# A minibinder for a TNT domain-containing protein

The target is a TNT domain-containing protein from *Schaalia hyovaginalis*.

Target sequence: MSDLLKTHEATRSKGEQMSHSTPNVGLIRWPGDDHDHLMGMLRRTIEEFSSLSDYVARYGPHVDRIGEPTGKYFCHLPANGNPCSFESRSLDPFSLHSSYYQYTIDSLPESVHIRTGITAPWHGFEGGARGVQFIWGNIPLTAIECIELGILAGKVRA

Starting binder sequence: MSRNLRRLKELVASPGVDREEFAKAVREFFREVIEDVRRLREQSSSGEGREAIREILRELRQEFRKIVREFRRKDPDFDFYLI

Backbone model:
Amino acid sequence: MSDLLKTHEATRSKGEQMSHSTPNVGLIRWPGDDHDHLMGMLRRTIEEFSSLSDYVARYGPHVDRIGEPTGKYFCHLPANGNPCSFESRSLDPFSLHSSYYQYTIDSLPESVHIRTGITAPWHGFEGGARGVQFIWGNIPLTAIECIELGILAGKVRA
Amino acid sequence: MSRNLRRLKELVASPGVDREEFAKAVREFFREVIEDVRRLREQSSSGEGREAIREILRELRQEFRKIVREFRRKDPDFDFYLI
Repeated sequence: MSDLLKTHEATRSKGEQMSHSTPNVGLIRWPGDDHDHLMGMLRRTIEEFSSLSDYVARYGPHVDRIGEPTGKYFCHLPANGNPCSFESRSLDPFSLHSSYYQYTIDSLPESVHIRTGITAPWHGFEGGARGVQFIWGNIPLTAIECIELGILAGKVRA
Repeated sequence: MSRNLRRLKELVASPGVDREEFAKAVREFFREVIEDVRRLREQSSSGEGREAIREILRELRQEFRKIVREFRRKDPDFDFYLI
């Protein structure tokens, strides 16, 4: 059996990526089984969607972001729910004062897919939000790029 | 200067860096930053207040990045990077 439990692909199977700038995943590594076990469980929450209608049927078309539109990480925004807490988003604390944006997913080009999964604990914060990224090939897109490509439409919300 | 930021500077300046102690100090520092920003927001709703908070965070982030760079220089086997 390939060791899929140890190939926490967002972090370990992409070790070259992890050694340079693996976002929102285990920036400080703790020795011990609890961290590796948790990362394995979280990796099993990852879902990939090539069909916008399939994604919207499951999660709806709304995402949000704390941070400038130059970033690549979003969280799921429930249709009639409140935004998830800052502590659940796996962001460093320097982002707390960043602008907040809400977006609607308008289209999904054939070469772009949606990746979603549960955010990891982060430097003592619990995580637990549903993160969202838009992936072109193997490259995560920024909010600006998503808007330019017609993937996202958004307005600053209060 | 933040008590936890000063502690982090002391830890990385010491010979022999303890990963567990450094990680704990980072967590305490991050929590302090969140609490301080929220408190400052409650004390000021002006545009000048918001810009002052932004400047404080920029300076704190710069100082923290220097500390992480020094830690990585002393313990290159420990995997650490910022978003």

Every structure and every effect on binding described here is a computational prediction, not a measurement.

## The helices facing target F94 and H97

Step 1 makes F30Y, R61F and Y81T in the starting binder, the first reference, and predicted affinity falls sharply. In the reference, F30 on helix 2 rests against target P93, F94, H123 and F125, R61 on helix 3 lies against target F94, and Y81 in the C-terminal tail has no lasting partner. The variant cannot be placed reliably, so its contacts are unknown. Tyrosine may bring an unsatisfied hydroxyl into a largely nonpolar site, but the edits cannot be separated.

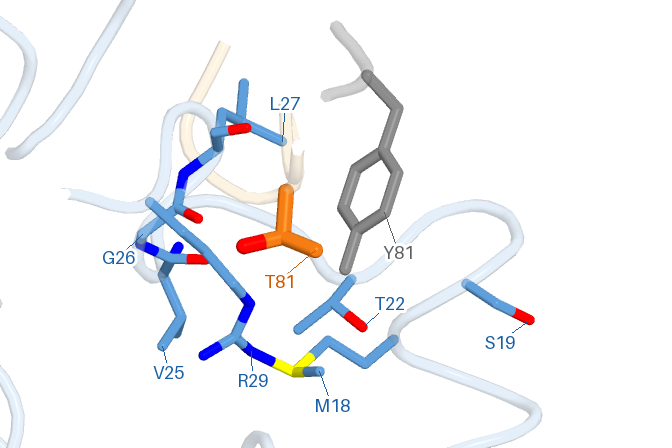
Y81T laid onto the earlier pose near target M18, L27 and R29, with the old side chain gray, the new one orange and target residues blue. These views use one predicted model apiece and draw its polar contacts as dashes; some don't hold up in repeat predictions, and the text doesn't count them.

Step 2 combines R31K, R41L and F80I, and the modelled interaction becomes much weaker. Binder R31 only grazes the target, while F80 sits against target I28 and H123. Binder R41, on helix 2, hydrogen-bonds to target H97 and the backbone of L96. A leucine side chain can make neither bond, which may help explain why no dependable binding arrangement emerges.

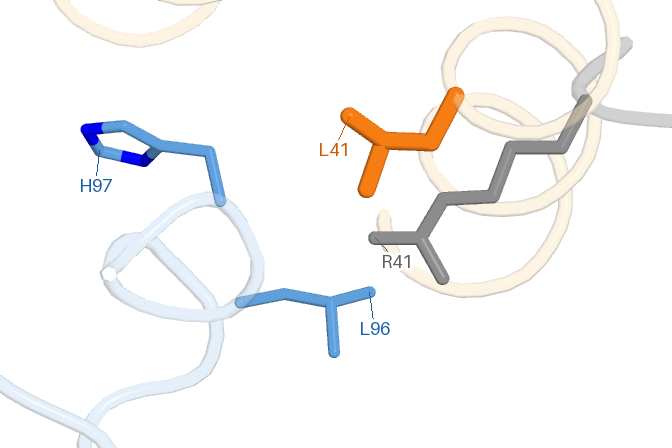
R41L beside target L96 and H97.

Step 3 introduces E20F, V37H, L60F and Y81D, with a large drop in predicted affinity. Binder E20 and Y81 have little contact to lose, but V37 meets target L96 and L60 meets target F94. A polar histidine and a bulkier phenylalanine may fit these hydrophobic contacts poorly, although the variant's position is too uncertain to tell.

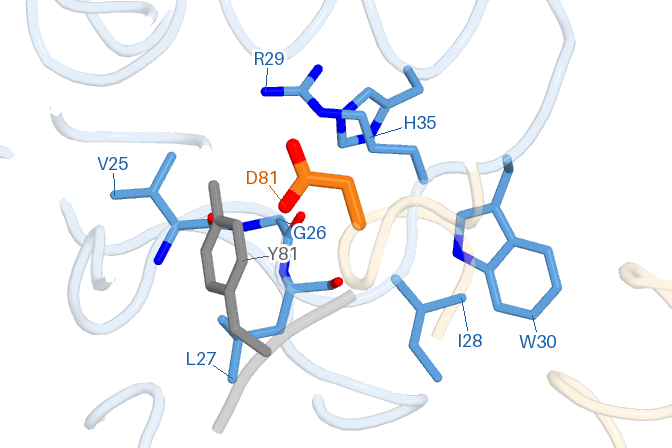
Y81D laid onto the earlier pose near target L27, I28, R29 and W30.

With I53T, R61W and D79R in step 4, the modelled interaction weakens greatly. Binder D79 has no regular partner, while I53 and R61 on helix 3 lean on target H97 and F94, respectively. Threonine offers less nonpolar surface, and tryptophan replaces a flexible chain with a large, rigid ring system. Either could contribute to the loss of a well-defined complex.

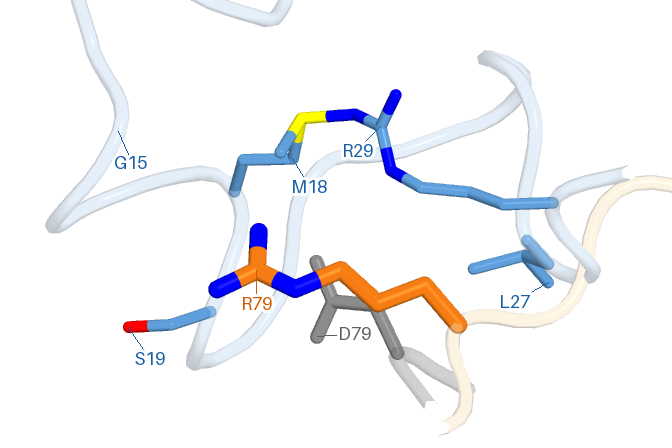
D79R laid onto the earlier pose near target M18, L27 and R29.

## The C-terminal tail and helix 3

Step 5 makes R61K, Y81E and I83N, and predicted affinity rises. Binder K61 keeps the contact with target F94. Binder E81, replacing an unengaged tyrosine, forms a salt bridge with target K72 and a hydrogen bond to Y73. Binder I83 only brushed target L27 and W122, whereas N83 hydrogen-bonds to target R65, S95 and the I66 backbone, bonds through its own backbone to R65 and D92, and rests on L91.

The binder also shifts, bringing its F30 against target D92 and its F80 against W122, while its I34 leaves target F86 and L96. Polar anchoring of the tail is a plausible source of the gain, though no edit is tested alone. All three are carried into the new reference.

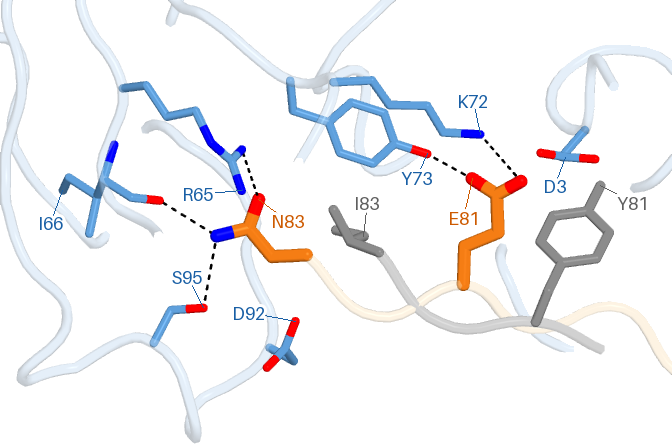
I83N and Y81E, with the old binder laid onto the new pose, near target R65, I66, K72, Y73, D92 and S95.

Step 6 tries F30L, L60Y and N83I. Predicted affinity drops steeply, and the binder finds no reliable placement. Isoleucine cannot reproduce the side-chain hydrogen bonds of binder N83. The other edits remove the ring that spans target D92 to F94, W122 and H123, and add bulk beside target F94, so several contacts are at risk together.

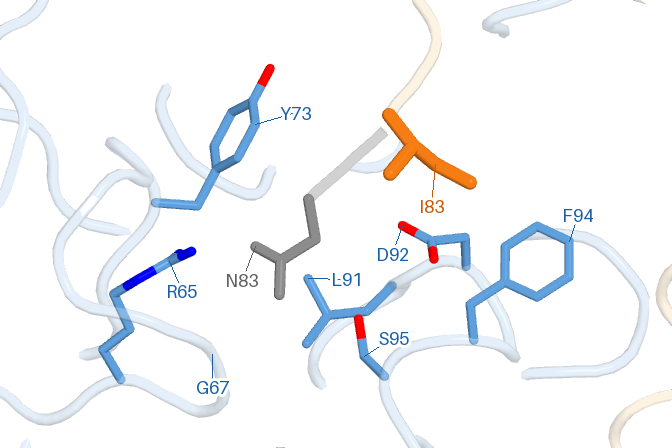
N83I laid onto the earlier pose near target R65, L91, D92 and S95.

In step 7, F29I, R50A, K61H and D79E make the modelled interaction weaker. Binder E79 gains a salt bridge with target R29, and H61 adds a hydrogen bond to target H97 while staying against F94. However, binder I29 only skims target F94, which the phenylalanine met fully, and A50 loses the arginine's contact with target H97. As the binder moves, its R41 loses its hydrogen bonds and its I53 leaves target H97. These losses appear to outweigh the new polar contacts.

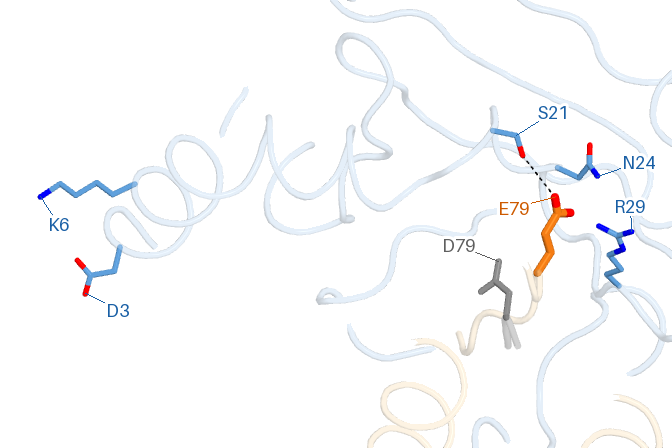
D79E near target K6, N24 and R29.

Step 8 brings together R19S, K61F and E81I, and predicted affinity is far lower. Binder R19 has no persistent contact, but isoleucine at 81 cannot pair with target K72 or hydrogen-bond to Y73. Position 61 again receives an aromatic ring beside target F94, and, as in steps 1 and 4, the arrangement of the complex is unresolved.

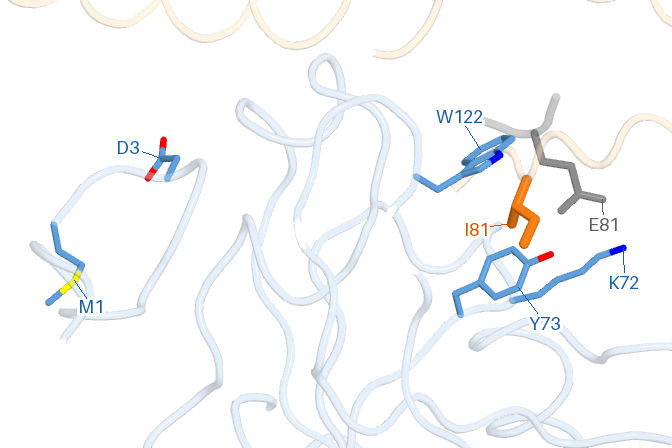
E81I near target K72, Y73 and W122.

After R19M, V33L, F78I and N83L in step 9, predicted affinity falls. Binder M19 newly reaches target I28, L33 extends from target P93 to F94 as well, and I78 loses a faint contact with target W30. Binder L83 settles against target L27, giving up the asparagine's polar network, and binder R41 loses its hydrogen bonds in the shifted complex. The added nonpolar contacts apparently do not make up for those bonds.

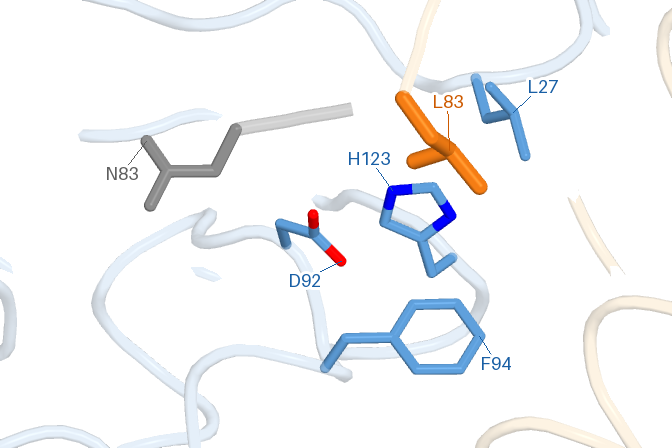
N83L, with the old binder laid onto the new pose, near target L27, D92, F94 and H123.

## The aromatic surface around target F94, W122 and H123

Step 10 makes F30R, D79H and F80E, leaving the modelled interaction far weaker and the binder's position uncertain. Binder D79 is unengaged, but F30 sits among target P93, F94, W122 and H123, and F80 touches target W30 and W122. Replacing both rings with charged groups probably makes these surfaces costly to bury.

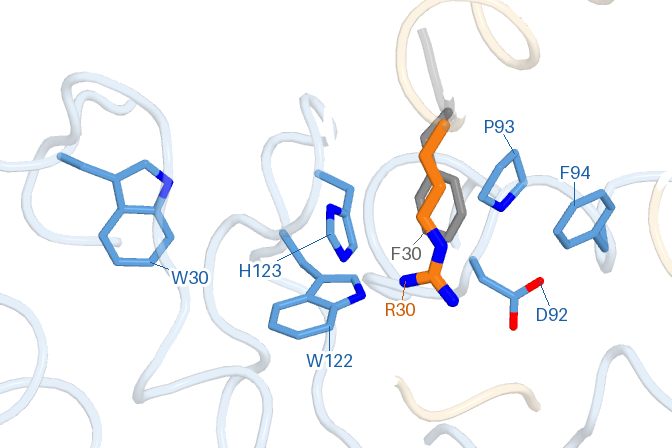
F30R among target D92, P93, F94, W122 and H123.

Step 11 changes helix 3 with L57M, L60Q and F64Y, and predicted affinity falls by a wide margin. In the reference, binder L57 lightly touches target F94 and its neighbours, while L60 and F64 lie directly against that ring. No trustworthy complex is obtained, possibly because the added amide and hydroxyl make the surroundings of target F94 too polar.

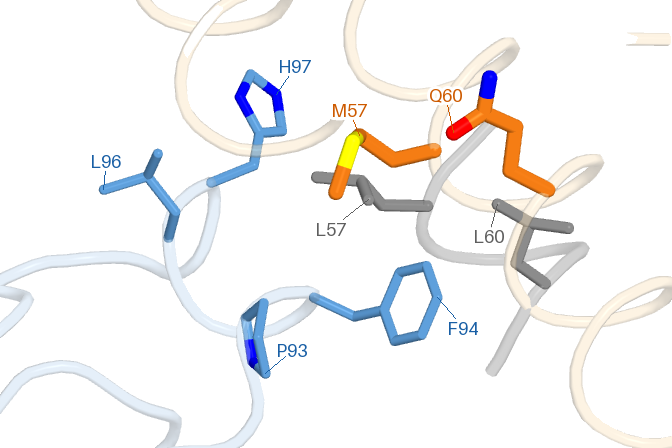
L57M and L60Q near target P93, F94, L96 and H97.

The edits in step 12 are R27K, K61L and F80S, and the modelled interaction is greatly weakened. The original side chains contact target H123, F94, and the W30 and W122 pair, respectively. Serine offers little surface to a tryptophan, and leucine removes the charge at 61. With no settled placement for the variant, these remain possible explanations only.

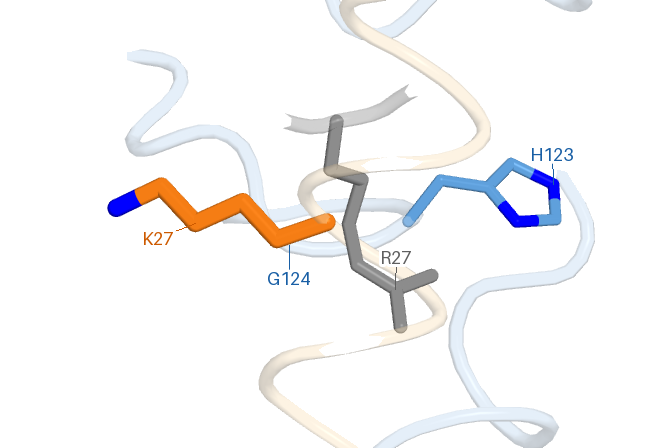
R27K beside target H123 and G124.

Step 13 combines R27S, F78Y, D79R and F80I, and the modelled interaction gets stronger. Binder S27 keeps the arginine's contact with target H123 and adds a hydrogen bond. Binder I80 stays against target W122 but leaves W30, and neither Y78 nor R79 has a consistent partner. A shift brings binder V26 onto target H123 and I34 back to L96, while binder R41 loses its hydrogen bond to H97.

The small serine may allow a closer fit around target H123. All four edits enter the reference, including F80I and D79R, which accompanied large predicted losses in steps 2 and 4. An unfavorable combination therefore does not rule out each of its edits.

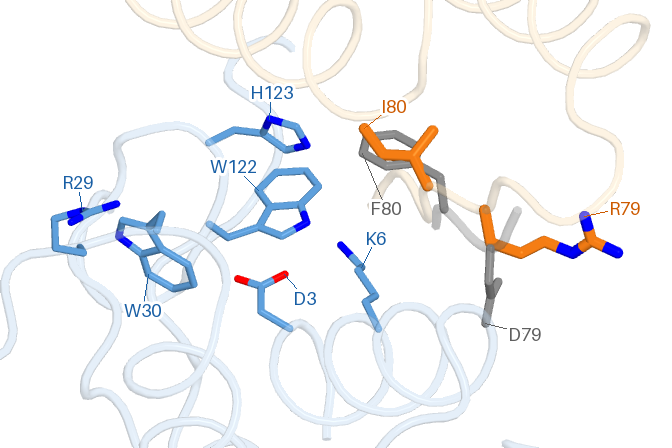
F80I and D79R near target R29, W30, W122 and H123.

## Helix 2 near target P93 and F125

Step 14 makes I34V, E35R and D77S, and predicted affinity increases. Binder I34 touched target F86, P93, L96 and F125, whereas V34 keeps only F125. Positions 35 and 77 form no stable contact before or after, and binder E81 loses its hydrogen bond to target Y73 as the complex shifts. The contacts do not explain the gain. This variant becomes the reference.

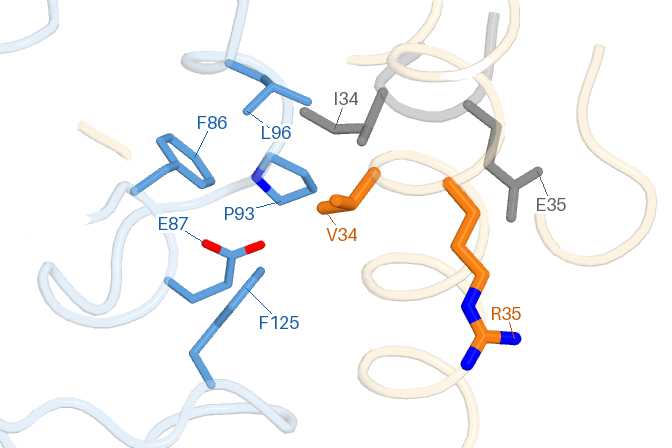
I34V and E35R near target F86, E87, P93, L96 and F125.

Step 15 introduces F30Q, V33R and V34N, producing a large fall in predicted affinity. Binder F30 covers the target patch from D92 to F94 together with W122, H123 and F125, while V33 meets P93 and V34 meets F125. Making this nonpolar face polar and charged probably explains why the binder can no longer be positioned with confidence.

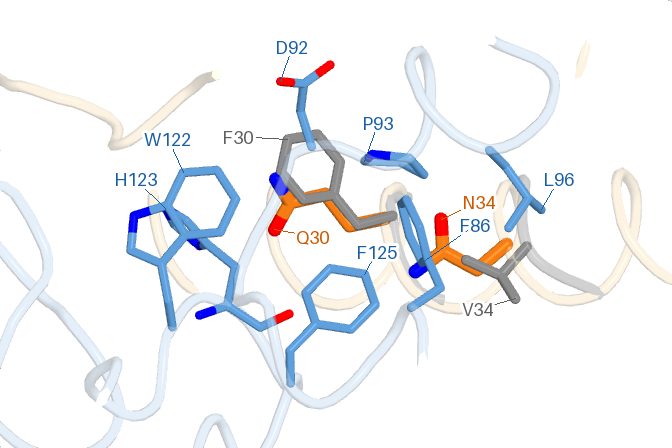
F30Q and V34N laid onto the earlier pose near target P93, W122, H123 and F125.

## The resulting design

The best design is the step 14 variant, which carries R27S, I34V, E35R, R61K, D77S, F78Y, D79R, F80I, Y81E and I83N. Its predicted affinity is far above that of the starting binder, and its interface is modelled with confidence. In this final model, binder R41 again hydrogen-bonds to target H97, and binder Y78 and R19 rest on target W30.

Final binder sequence: MSRNLRRLKELVASPGVDREEFAKAVSEFFREVVRDVRRLREQSSSGEGREAIREILRELKQEFRKIVREFRRKDPSYRIELN

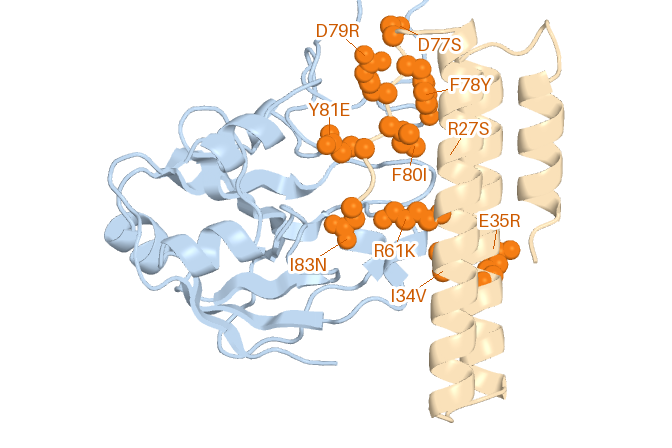
The whole final complex, with the target pale blue, the binder pale orange and side chains that differ from the start shown as orange spheres.

## What the target asks of a binder

The predictions favor a hydrophobic center with polar anchors around it, although every step changes several residues, so individual preferences are inferred. At the center, binder F30 spans target P93, F94, W122, H123 and F125, flanked by valines at 33, 34 and 37. Binder F29, L57, L60 and F64 surround target F94, with a flexible, charged lysine alongside at 61.

At the edges, the predictions favor binder S27 for hydrogen bonding to target H123, R38 for pairing with target E87, and R41, R50, I53 and R54 around target H97. The tail is best served by a nonpolar residue at 80 against target W122, glutamate at 81 opposite target K72, and asparagine at 83 bonding to target R65, I66 and S95.

Changes to avoid, on these predictions, are replacing binder F30 or L60, adding polar groups to the hydrophobic center, placing an aromatic residue or leucine at 61, making 80 polar, and exchanging R41, E81 or N83 for nonpolar side chains.